Mutations in a minibinder against a Sphingobium DUF4252 domain-containing protein

The target is a DUF4252 domain-containing protein from Sphingobium.

Target sequence: MQLTQIGLFVIGTLALVSCVQPQDDPANPPRLGQWHDRMMLTSIRLNDRALKEEEVPPQLRKIFDKFNKDDRYCGEPHPRDRGEMQALLNEKFARCELEQLTSEGAHVQVLVRCRPSGEQDDVLVTARGNGSLGPNYVTFDVDAIARVTEETGGNYLLVASGRREIIRTGDC

Starting binder sequence: MSEEFDWEEFEEFVEELSPEELLLLSLFGAFYLAFSLFGGSVDEEGMEFAKFVFSEKFIKKLAEAAEKKKKKK

This is the structural model for those sequences.
Amino acid sequence: MQLTQIGLFVIGTLALVSCVQPQDDPANPPRLGQWHDRMMLTSIRLNDRALKEEEVPPQLRKIFDKFNKDDRYCGEPHPRDRGEMQALLNEKFARCELEQLTSEGAHVQVLVRCRPSGEQDDVLVTARGNGSLGPNYVTFDVDAIARVTEETGGNYLLVASGRREIIRTGDC
Amino acid sequence: MSEEFDWEEFEEFVEELSPEELLLLSLFGAFYLAFSLFGGSVDEEGMEFAKFVFSEKFIKKLAEAAEKKKKKK
């Protein structure tokens, strides 16, 4: 006789860890998790000449570092879609226009052009991005381009290039 | 929504910048805008910083600083 059916009633198993994120969604398991979000500046160029690190004043570098990002969190990254990008520009950057947004598979290309001086073209700012979106990553390269045209017709051209990596590192 | 960034203190800091430093600051603002557009929000202070350096107020200051530098010649 195999009496493995000795009736052992266990009511409710509450061995739950209180730190587990309650928003786990089986329909979206790759997007829920622990994430590492880093932003880095890779170069600054002035009129096609790369600036050396010591040519950037330390106080300006400190400002960039204050807004630099190196975060770890439990949740989901929220990359913007076209509607959300347009809404941000309309709401906070009225002199900027979304000129290009293309998406092909996981690859995304974005171009934003700003005219802070209105219809005068003495200052033109462009933000260009090229990246990849997936269930475990949001990674992209960025060029920020500022052109200032002098009254004499000369130009200052500054280009900052950088990378943002938002990588899933595990489960919550 | 309370913001910890002191705009008055920051504006005083900006008054002391050279034309080259103002131009670099605008470039950092463009950089923040680009990151925010593609990767989602950086944080509220970063977004306000980017908005400030694209404002007419800031651009006018940059132009004024550039004019002063030309007069030194």

Every structure and every effect on binding described here comes from computation, not experiment.

(1) Y32→Q with K51→A, in binder helices 2 and 3, seems to leave predicted affinity intact. Glutamine keeps the tyrosine's contact with target F67, and alanine, like lysine, only grazes target K92 and F93. With these contacts preserved, neither original side chain appears essential here. The starting binder remains the working design.

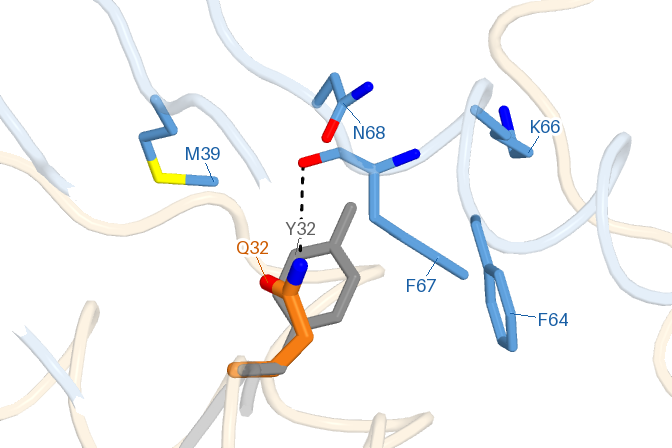
Y32→Q near target F67, with the old side chain gray, the new one orange and target residues blue. Only one of the repeated predictions is pictured each time, with dashes for its possible hydrogen bonds; the description keeps to bonds found in a majority of the models.

(2) Upon K51→E, the complex is predicted to form more readily. The lysine scarcely reached target K92 and F93, whereas glutamate rests against both and forms a salt bridge with K92. Replacing a like charge with an opposite one plausibly explains the gain, which the earlier design with alanine did not show. This becomes the working design.

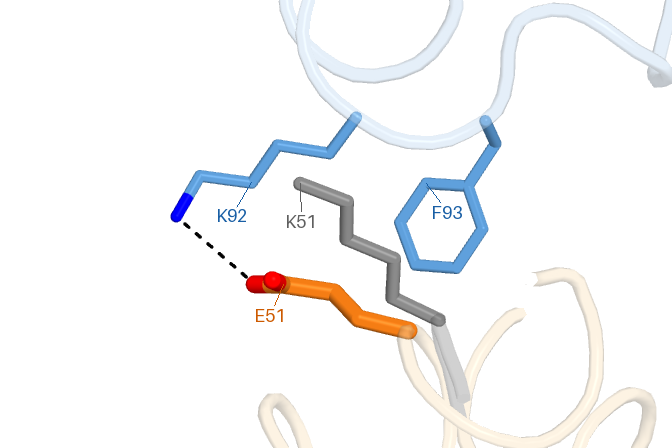
K51→E beside target K92 and F93.

(3) Predicted affinity following E21→Y, early in helix 2, is maintained relative to the working design. Tyrosine keeps the contact with target P57, reaches L60 and hydrogen-bonds to the backbone of E55. Binder L24 and F28 both lose target L60, however, so the ring may merely redistribute packing. The mutation is not kept.

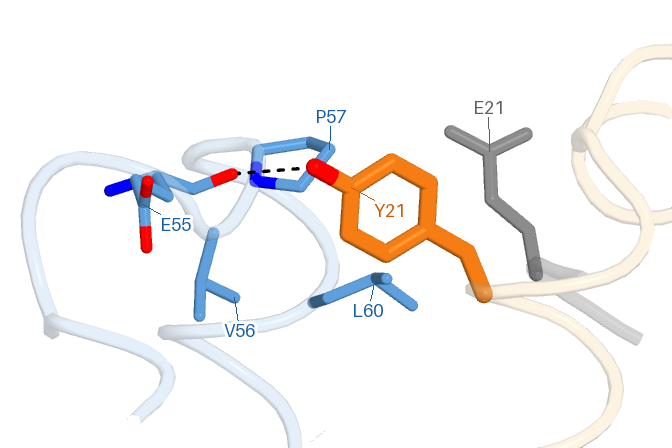
E21→Y among target E55, P57 and L60.

(4) F31→N with F35→D, both in helix 2, is expected to weaken binding. F31 covered target strand residues L41, V142, A144 and A160 through G162, which asparagine hardly reaches. Aspartate retains target M39 and the backbone hydrogen bond to R164 and adds F140, but gives up V142, G162 and R163. Removing both rings from a largely nonpolar surface is probably costly, though their effects are not separated. Both mutations are discarded.

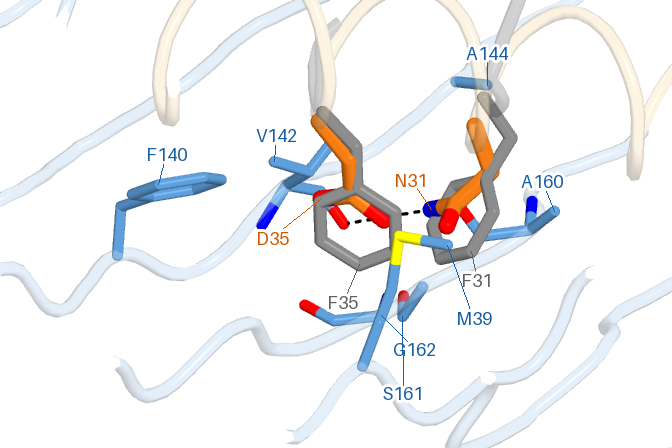
F31→N and F35→D against target M39, F140, V142, A144 and A160 through G162.

(5) Bearing F54→L in helix 3, the binder is predicted to bind the target more strongly. Leucine keeps target F93 and V125 but loses C96 and C114, and the salt bridge from binder E51 disappears. Elsewhere, binder P19, L23 and I59 gain target Y156, R147 and V123, respectively. A smaller hydrophobic residue may let the binder settle differently, but the local contacts do not explain the gain. F54→L joins the working design.

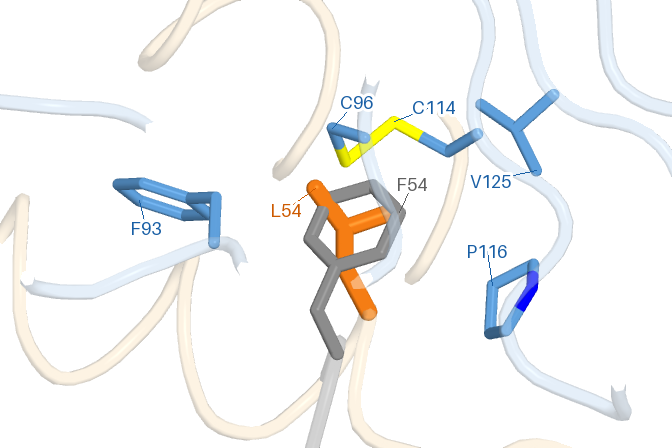
F54→L among target F93, C96, C114 and V125.

(6) F35→H with G39→S, toward the end of helix 2, is likely neutral for predicted binding. Histidine keeps target M39, V142, R163 and the backbone hydrogen bond to R164, while losing F140 and G162. Serine, like glycine, makes only marginal contact. A more polar ring thus seems tolerable at position 35. Neither mutation is carried forward.

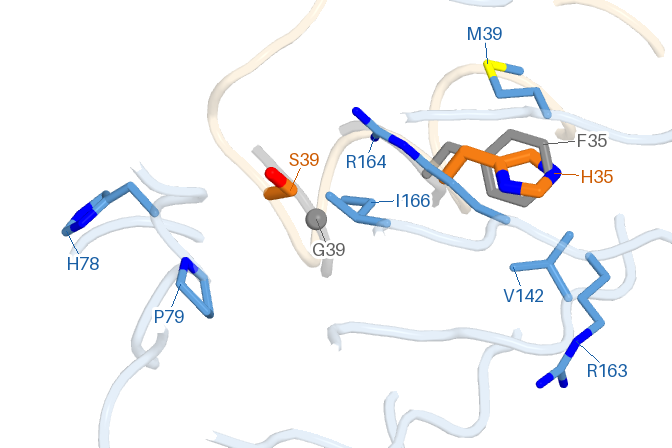
F35→H and G39→S near target M39, H78, V142, R163 and R164.

(7) F38→Y in helix 2 appears to leave modelled affinity unchanged. Tyrosine keeps target V108 and F140 but trades Q109, V110 and G129 for M85, L133 and V138, and its backbone hydrogen-bonds to that of R80. The hydroxyl may steer the ring toward a different but comparable patch. The working design stays as it is.

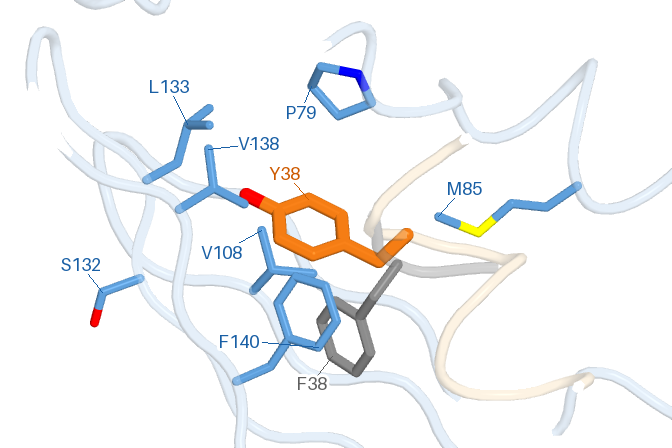
F38→Y among target M85, V108, L133, V138 and F140.

(8) Upon F10→W in helix 1, the modelled complex forms about as readily. Both rings lie against target I63 alone, so the larger indole seems to find no further partner. F10 is retained.

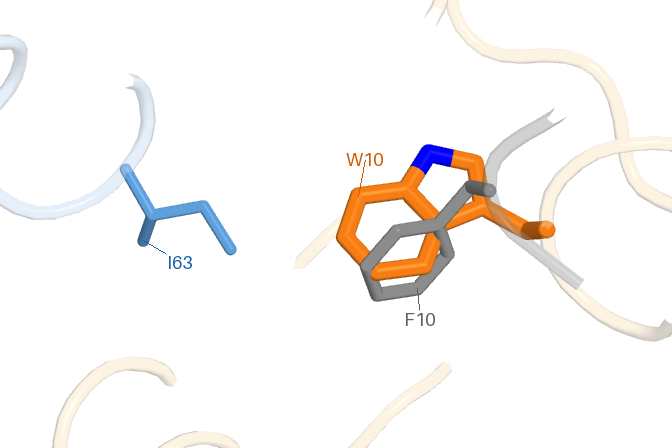
F10→W beside target I63.

(9) Predicted affinity increases following F38→M with G39→S. Methionine keeps target V108, V110, G129 and F140, exchanges Q109 for N130, and makes a backbone hydrogen bond to R82. Serine now sits against target F140, which glycine only brushed, although binder F35 and S36 lose their backbone hydrogen bonds. A flexible hydrophobic chain may fit these strands better than a ring and let serine approach. Serine brought no gain alongside H35, but neither mutation is tested alone. Both enter the working design.

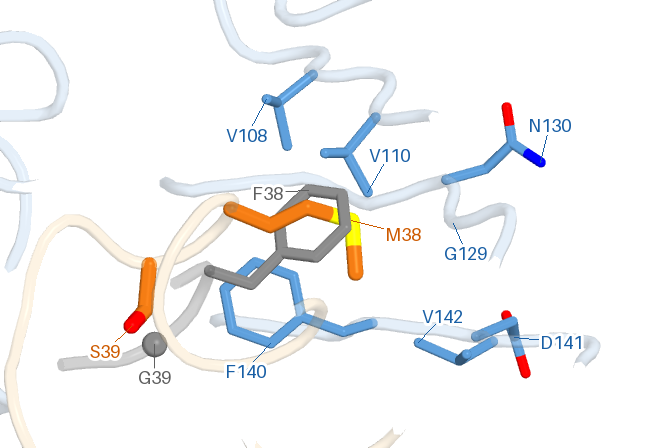
F38→M and G39→S against target V108, V110, G129, N130 and F140.

(10) S36→A in helix 2 is expected to leave binding unchanged. Either side chain makes only glancing contact with target M85, suggesting that the hydroxyl contributes little. The mutation is not adopted.

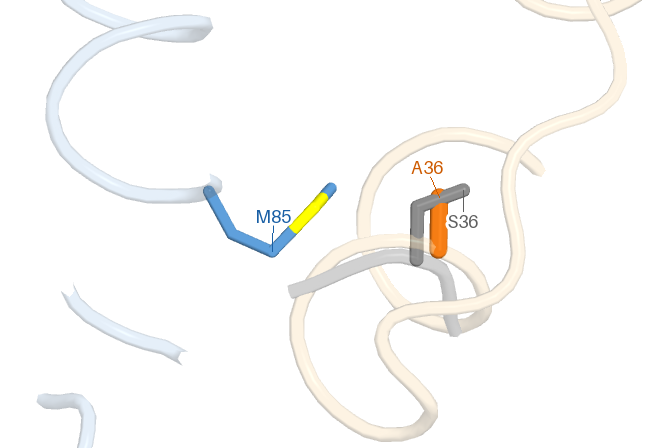
S36→A near target M85.

(11) Bearing F31→N and S36→M, the binder is predicted to bind more strongly. Asparagine gives up most of the ring's packing, keeping target V142, but hydrogen-bonds to the backbone of target A160 and G162. Methionine, like serine, scarcely meets target M85, while binder S39 gains a hydrogen bond to target R164.

The amide may be satisfying exposed backbone groups on the target strand. It made no such bonds in design 4, where F35 was also replaced and later mutations were absent, so its value probably depends on its surroundings. The gain cannot be assigned to either mutation alone, and both are carried forward.

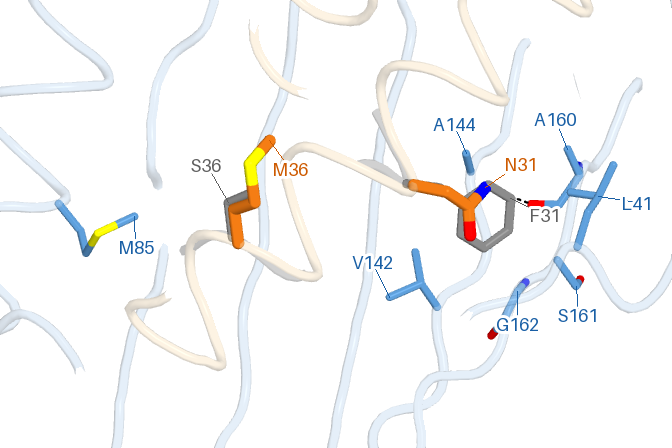
F31→N and S36→M with target M85, V142, A160 and G162.

(12) F28→L with Y32→D, both in helix 2, is likely detrimental to predicted binding. Leucine keeps target L41 and F64 but loses F67. Aspartate still touches F67, yet lacks the tyrosine's contact with target M39 and its hydrogen bond to the F67 backbone. Binder F5 and E45 also lose F67. Poorer coverage of this ring, or a charge beside it, may account for the decline, since neutral glutamine was tolerated earlier. The pair is rejected.

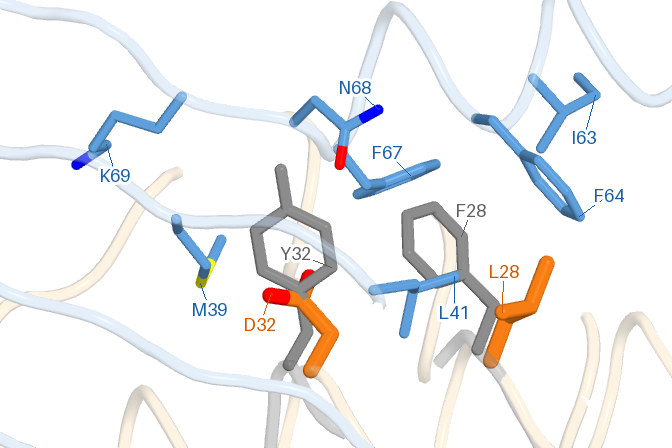
F28→L and Y32→D around target M39, L41, F64 and F67.

(13) A63→R in helix 4 seems to leave computed affinity intact. Alanine had no stable partner, whereas arginine hydrogen-bonds to target S117 and Q120 and forms a salt bridge with D122. These bonds may only repay the cost of shedding water and ordering a long side chain, and binder L54 also loses target C114. A63 is retained.

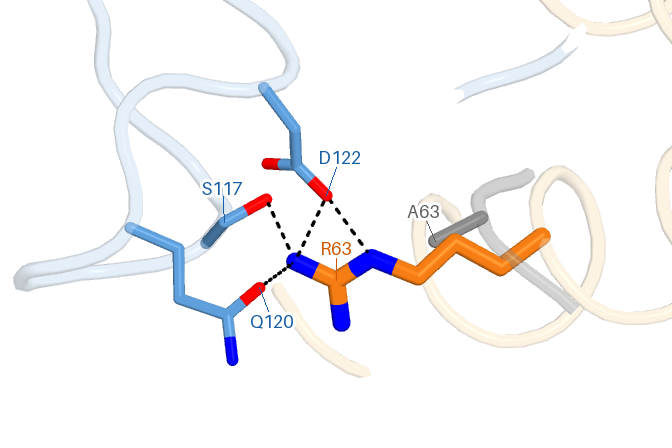
A63→R near target S117, Q120 and D122.

(14) Upon Y32→D with F49→P, the complex is predicted to form far less readily. No reliable binding arrangement emerges, so new contacts cannot be described. Y32 engaged target M39 and F67, and F49 lay against target I63 and F67. Both rings are removed, and proline probably disrupts binder helix 3, although the causes are not separated. The working design is unchanged.

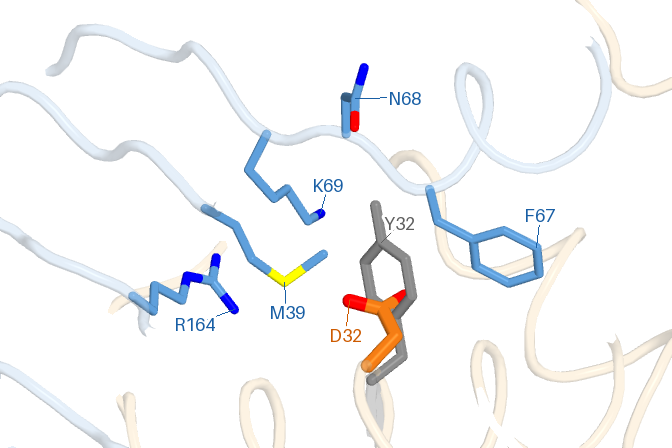
The Y32→D site with target M39, F67, N68 and K69.

(15) Predicted affinity following F35→L is maintained. Leucine reaches the same target residues as phenylalanine, including M39, F140, V142 and R164, suggesting that this site needs bulk more than aromaticity. F35 is retained.

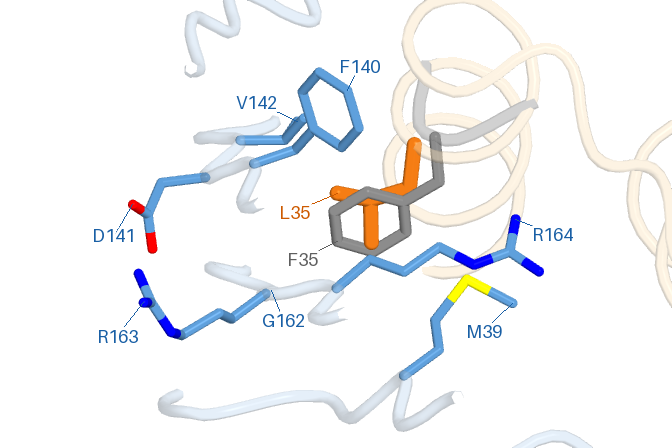
F35→L against target M39, F140, V142 and G162 through R164.

The best design overall is design 11, which carries F31→N, S36→M, F38→M, G39→S, K51→E and F54→L. It is predicted to bind far more strongly than the starting binder, with a confidently modelled interface.

Final binder sequence: MSEEFDWEEFEEFVEELSPEELLLLSLFGANYLAFMLMSGSVDEEGMEFAEFVLSEKFIKKLAEAAEKKKKKK

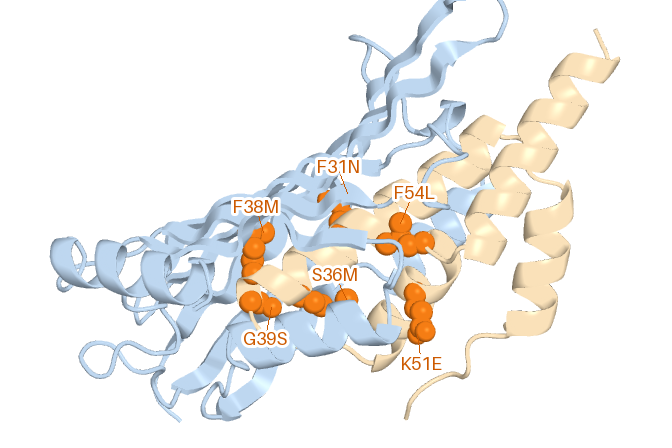
The final complex, with the target pale blue, the binder pale orange and side chains that differ from the start as orange spheres.

Against this target, the predictions favor a largely hydrophobic helix 2 laid along the strands. Binder L23, L24, L27 and L37, none of them varied, supply much of that packing. Position 35 accepts phenylalanine or leucine, or histidine alongside S39. Methionine at 38 with serine at 39 is favored near target F140. Asparagine at 31 is favored in the design containing F35 and M36, where it bonds to the target backbone. In helix 3, the predictions favor glutamate at 51 beside target K92 and leucine at 54 against target F93.

Binder F28, Y32 and F49 surround target F67 and are best kept aromatic, although glutamine is tolerated at 32. Aspartate at 32 or 35 and proline at 49 appear only in paired mutations with weaker predicted binding and are best avoided. Larger side chains at 10, 21 and 63 bring no predicted benefit, even where they add hydrogen bonds.